The target is a HicB family protein from Halobacteria.

Target sequence: MSSEDSAEHEPVDLEDVDADPSAYDALEDAEVAMRVNEHGLYIVDDEETGVSSQGGTPEEAVANLAEAVASHEQAMSGGSGDDWL

Starting minibinder sequence: SKKKKKEILKLVEELKKIIEEYKKNGKIDVEKLMKKMKKLEKLVKKNKIAKRAVKLLKKNTKLIKEYGPVSEVIANFMIFMLEIIKFIVEKQ

Predicted complex (target, then binder):
């Protein structure tokens, strides 16, 4: 382990993996970075929002991030819907 | 109903406390966490956004169970989902 690289994480080049953040509307303009930890868990960071997600594969990590950001945006748009409580 | 809203908010707070303890000392009772997640799921099942947030919470609880001690990324993600649920419920 190099002391200059994250001790528990290794950067992952998005060009080298089967995952495309730009395929998701919620991430279309996002600046995202991916890393993998020593257990093989992929982590994706949205640099602008500070939201991070994880998954057992690169695509899972990206999909979870997209769902999280979309959920937040939908909640913020004020659509509470019908009385559900 | 005011009672259901209070119950949801109480569960969110309890879940946040469990997750904060995990961040602090690396220890988590996965079975207790999942039990509370399932209860929350039933309470929010009619709201599509909150239901999706609970689905993501449950996925991440399973990652903790499968991978053991993981980075605080999982903890922060789960807190984010809980904040979304809180926001939705408080707007009612």
């Amino acid at each position: 382990m190099s002391s200059e690289d994250s001790a528990e994480h290794e950067p992952v080049d998005l060009e080298d993996v089967d995952a495309d953040p730009s395929a998701y509307d919620a991430l279309e303009d996002a600046e995202v970075a991916m890393r993998v930890n020593e257990h093989g868990l992929y982590i994706v960071d949205d640099e602008e929002t500070g939201v991070s997600s994880q998954g057992g594969t690169p695509e899972e990590a990206v999909a979870n991030l997209a769902e999280a950001v979309a959920s937040h945006e939908q909640a913020m748009s004020g659509g509470s819907g019908d009385d559900w409580l | 109903s005011k009672k259901k809203k209070k119950e949801i908010l109480k569960l969110v707070e309890e879940l946040k406390k469990i997750i904060e303890e995990y961040k602090k000392n690396g220890k988590i009772d996965v079975e207790k966490l999942m039990k509370k997640m399932k209860k929350l799921e039933k309470l929010v099942k009619k709201n599509k956004i909150a239901k999706r947030a609970v689905k993501l919470l449950k996925k991440n609880t399973k990652l903790i169970k499968e991978y053991g001690p993981v980075s605080e990324v999982i903890a922060n993600f789960m807190i984010f989902m809980l904040e979304i649920i809180k926001f939705i419920v408080e707007k009612q």

All structures and outcomes here are computed predictions, and no binding was measured.

Problem: In the binder's third helix, Ile49 rests against target Ser71, Gln74 and Ala75. How does I49V compare with the starting design, the first incumbent?

Solution: Predicted binding is about the same, so the incumbent stays. Valine keeps Ser71 and Gln74 but loses Ala75, while binder Lys46 picks up target Trp84. A slightly shorter hydrophobic side chain appears sufficient.

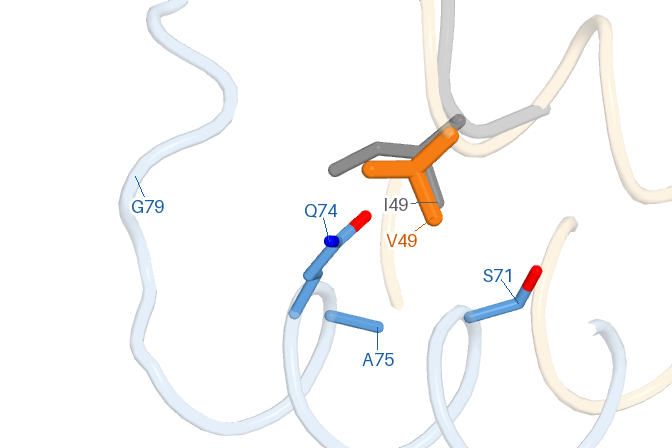
I49V beside target Ser71, Gln74 and Ala75, with the old side chain gray, the new one orange and target residues blue. These views use one predicted model apiece and draw its polar contacts as dashes; the discussion ignores those that don't recur across predictions.

Problem: The binder's own Ser71, in a loop, only grazes target Ile43. What does S71N do?

Solution: No real change in binding is expected, and the edit is dropped. Asparagine merely brushes target Asn37 and Leu41, so this position probably contributes little with either polar residue.

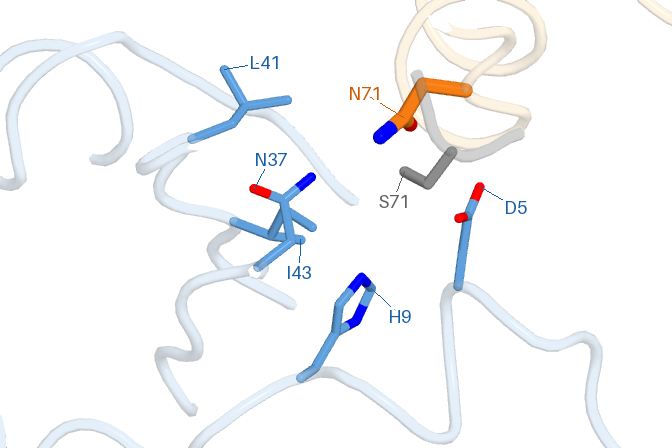
S71N with target Asn37, Leu41 and Ile43.

Problem: Val73, in the binder's fourth helix, lies against target strand residues Ile43 and Ser52. How does V73I fare?

Solution: The design is predicted to match the incumbent, which remains. Isoleucine keeps those contacts and reaches target Gln54, and binder Gln92 hydrogen-bonds to the backbone of target Gly81. The extra hydrophobic bulk seems to add little.

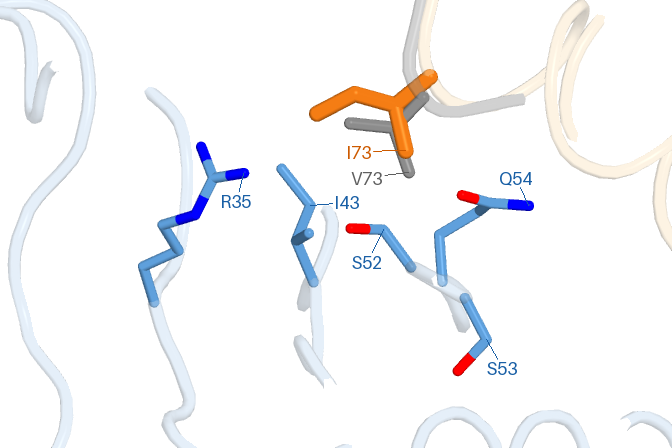
V73I with target Ile43, Ser52 and Gln54.

Problem: Near the end of the fourth helix, binder Val89 touches target Trp84. What follows from V89M?

Solution: This design is expected to be a much weaker binder and is discarded. Methionine has no stable target contact. Binder Ile8 also loses Trp84, and binder Lys4 and Lys5 no longer lie against target Leu85. The longer side chain probably disrupts the site that holds the target's tail.

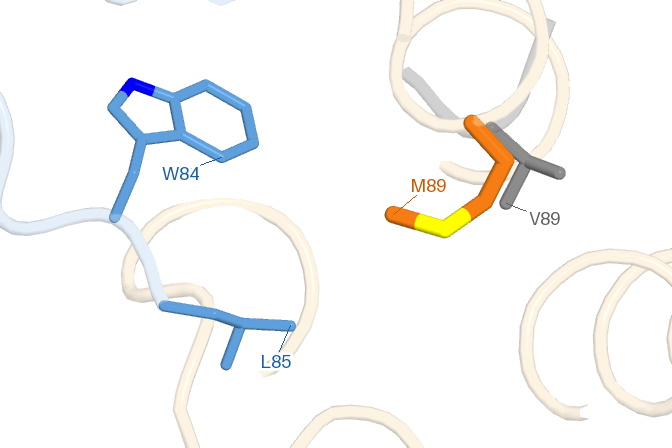
V89M with target Trp84 and Leu85.

Problem: Binder Ile84, in the fourth helix, meets target helix residues Ser71 and His72. What is the effect of I84T?

Solution: Expected binding holds level, leaving the incumbent in place. Threonine retains only His72. Binder Phe77 gains target Asn64, while binder Ile74 loses target Leu41. Threonine's branched shape may preserve enough packing beside these polar residues.

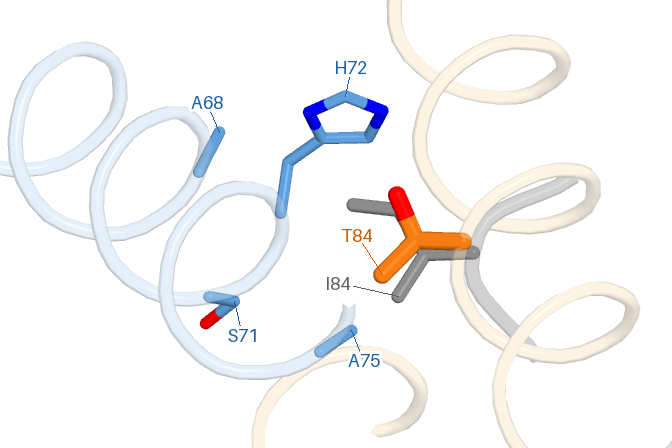
I84T with target Ser71 and His72.

Problem: A turn further along, binder Phe87 covers target Ala75 and Met76. How does F87I compare?

Solution: The prediction is essentially a tie, and the edit is not kept. Isoleucine touches both residues, and binder Lys91 hydrogen-bonds to their backbones, although binder Ile49 loses Ala75 and binder Ile74 loses target Leu41. This nonpolar patch apparently does not require an aromatic ring.

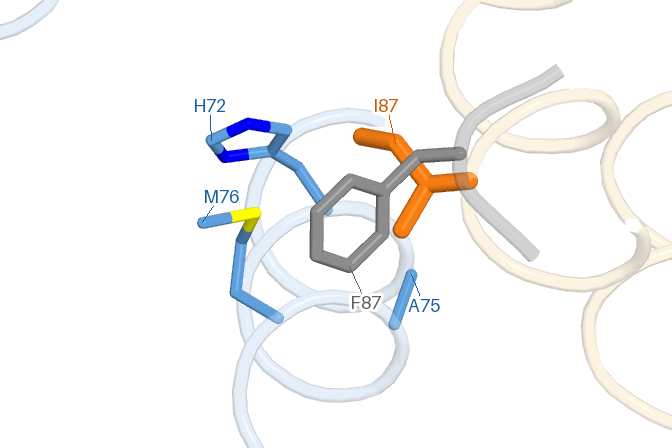
F87I with target Ala75 and Met76.

Problem: Binder Ile74, early in the fourth helix, sits against target strand residues Leu41 and Gln54. What happens with I74M?

Solution: The design is expected to be a stronger binder and becomes the incumbent. Met74 loses Leu41 but stays against Gln54 and adds a backbone hydrogen bond with it. Unbranched, flexible methionine may let the helix settle more comfortably against the strand.

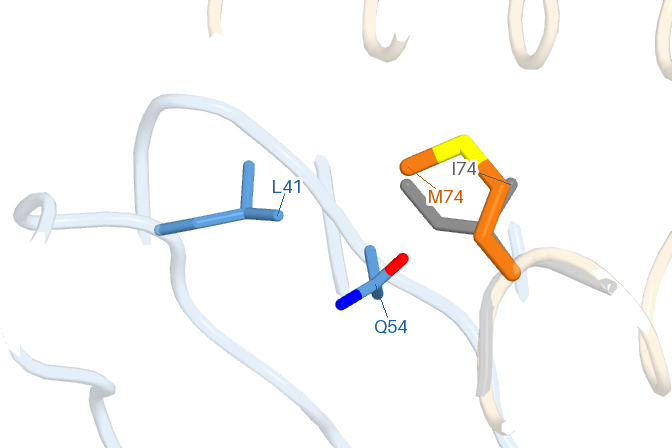
I74M with target Leu41 and Gln54.

Problem: Midway along the fourth helix, binder Met81 contacts target Ala68. What does M81D do to the incumbent?

Solution: A far weaker binder is expected, so methionine stays. Aspartate makes no lasting target contact, and gains elsewhere, including a salt bridge from binder Lys59 to target Glu67, do not compensate. The likely cost is losing hydrophobic packing and placing a charge beside a nonpolar surface.

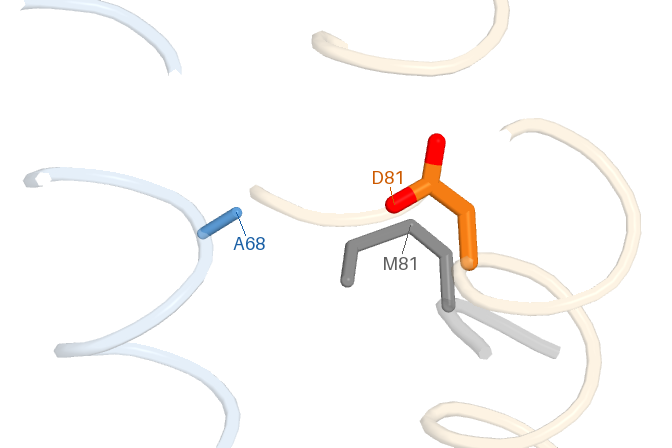
M81D with target Ala68.

Problem: Binder Gly68, in the loop after the third helix, has no consistent target contact. How does G68E fare?

Solution: Predicted binding hardly moves, and the incumbent stands. Glutamate touches and hydrogen-bonds to target His39. Other contacts shift both ways: binder Leu63 trades target Gly55 for Leu41, and binder Val73 loses target Ile43. The gains and losses may cancel.

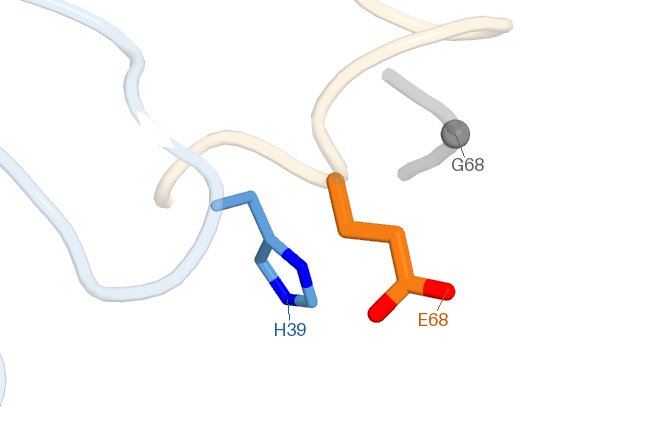
G68E with target His39.

Problem: In the third helix, binder Leu63 lies against target Gln54 and Gly55. What comes of L63Y?

Solution: The design is expected to bind about as well as the incumbent and is set aside. Tyrosine keeps both contacts, reaches target Leu41 and Glu60, and hydrogen-bonds to Glu60 and Asn64. Such bonds may do little more than replace those these polar groups make with water.

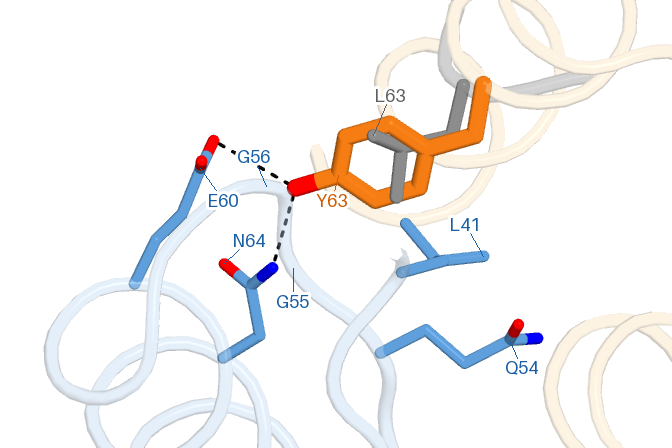
L63Y with target Leu41, Gln54, Gly55, Glu60 and Asn64.

Problem: In the incumbent, binder Ile49 touches target Ser71, Gln74, Ala75 and Gly79. What is the effect of I49R?

Solution: Arginine is expected to make a much weaker binder, and the edit is dropped. It keeps only Gln74, hydrogen-bonding to its backbone. Binder Lys4 and Ile88 lose their contacts with target Trp84, and the salt bridge from binder Lys55 to target Glu67 disappears. A long, charged side chain probably fits poorly here and unsettles the neighboring tail.

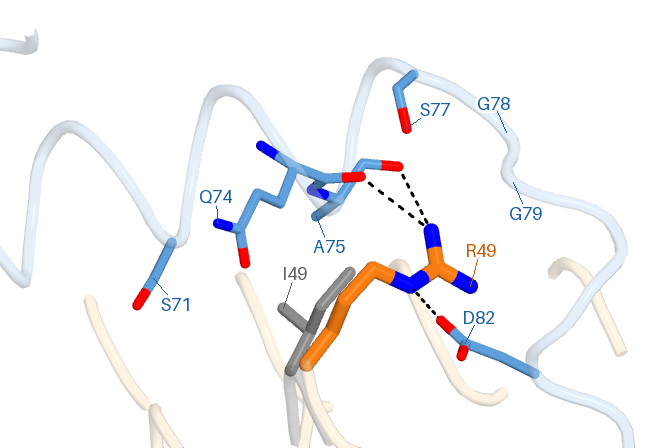
I49R with target Ser71, Gln74, Ala75 and Gly79.

Problem: Binder Ile49 has those same contacts in the incumbent, which carries I74M. How does I49V fare in this background?

Solution: Binding is predicted to be about unchanged, so isoleucine remains. Valine holds target Ser71 and Ala75 while giving up Gln74 and Gly79. Taken together, the edits here suggest that a compact, nonpolar side chain matters more than its exact reach.

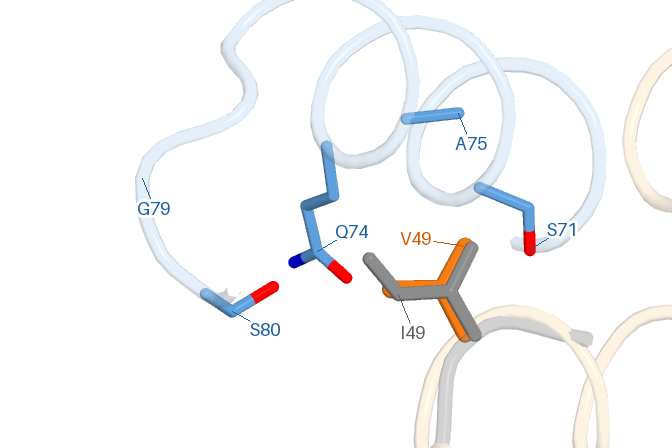
I49V with target Ser71, Gln74, Ala75 and Gly79.

Problem: Binder Val73 now contacts target Ile43, Ser52 and Gln54. What does V73D do?

Solution: A stronger binder is expected, and this design takes over as the incumbent. Asp73 keeps Ser52 and forms a salt bridge with target Arg35, despite lying near the like charge of target Asp45. Binder Leu63 and Met74 gain target Leu41, and binder Phe77 gains target Val51. Since isoleucine made no difference here, the charge pairing is the likely advantage, perhaps helped by the nearby repacking.

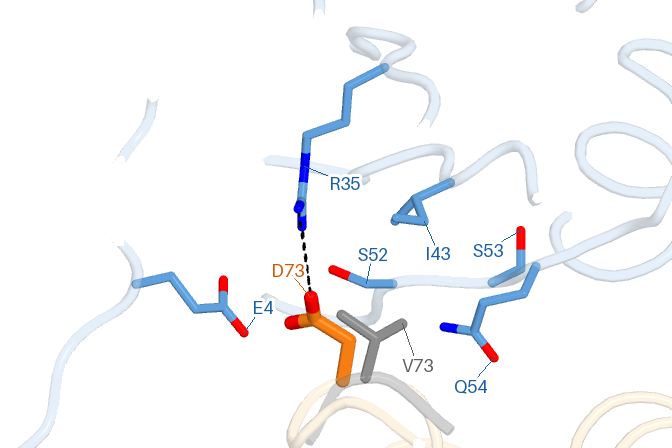
V73D with target Arg35, Ile43, Ser52 and Gln54.

Problem: The binder's last residue, Gln92, rests on target Trp84 and Leu85. How does Q92S compare?

Solution: The two designs are level in predicted binding, so glutamine stays. Serine hydrogen-bonds to Trp84 and still touches Leu85, with small contact shifts elsewhere. A shorter polar residue seems able to serve at the chain's end.

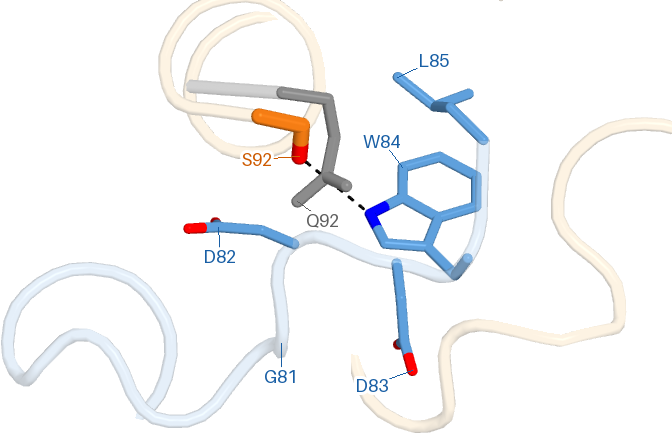
Q92S with target Trp84 and Leu85.

Problem: Binder Lys46, in the loop before the third helix, just skims target Trp84. What follows from K46G?

Solution: Expected binding is much the same, and the edit is not carried forward. Glycine also only skims Trp84. Binder Gln92 gains a hydrogen bond to the target's backbone while binder Asn47 loses one. The lysine side chain probably adds little.

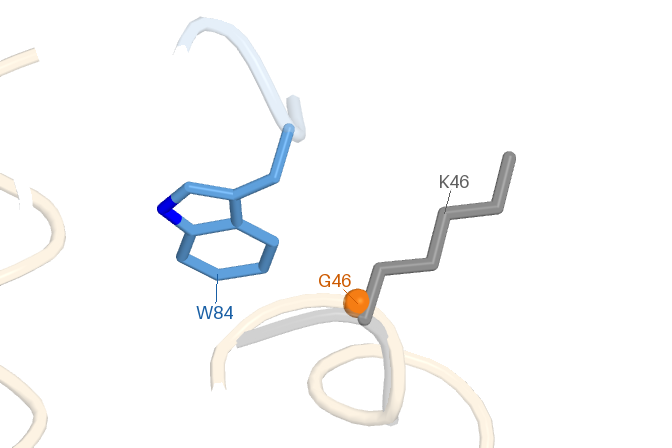
K46G with target Trp84.

Problem: Binder Lys59, in the third helix, is in marginal contact with target Asn64 and Glu67. What is the effect of K59E?

Solution: No appreciable difference in binding is predicted, and the incumbent holds. Glutamate only brushes Asn64. Reversing the charge probably matters little because neither side chain engages the target closely.

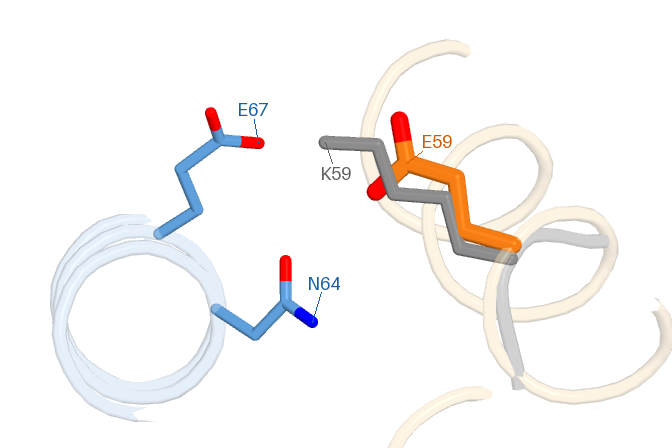
K59E with target Asn64 and Glu67.

The best design overall is V73D+I74M. It is expected to be a stronger binder than the starting design, and its interface is predicted with confidence.

Final sequence: SKKKKKEILKLVEELKKIIEEYKKNGKIDVEKLMKKMKKLEKLVKKNKIAKRAVKLLKKNTKLIKEYGPVSEDMANFMIFMLEIIKFIVEKQ

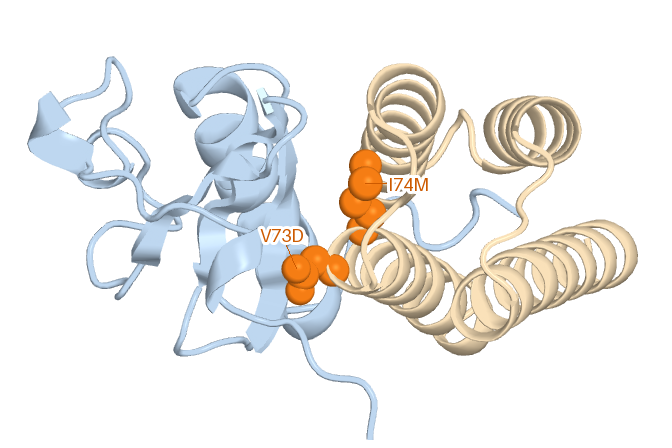
The whole final complex, with the target pale blue, the binder pale orange and the side chains changed by V73D+I74M as orange spheres.

The predictions favor a largely hydrophobic binder face with one well-placed negative charge. Against the target's strands, they favor aspartate at binder position 73, paired with target Arg35, and methionine at 74, against target Leu41 and Gln54. Binder Leu63, Tyr67, Phe77 and Phe80 complete this surface, although the last three were never varied.

Along the target's helix, the predictions favor hydrophobic Met81 facing target Ala68, and isoleucine or valine at binder position 49 near target Ser71 to Ala75. Binder positions 84 and 87 tolerate the smaller threonine and isoleucine. The target's tail, Trp84 and Leu85, is held by binder residues including Lys4, Lys5, Ile8, Val44, Ile88 and Val89, with compact valine favored at 89.

The edits to avoid, on these predictions, are arginine at binder position 49, aspartate at 81 and methionine at 89. Added hydrogen bonds from positions 63, 68 and 92, and the edits at peripheral positions 46, 59 and 71, bring no expected gain.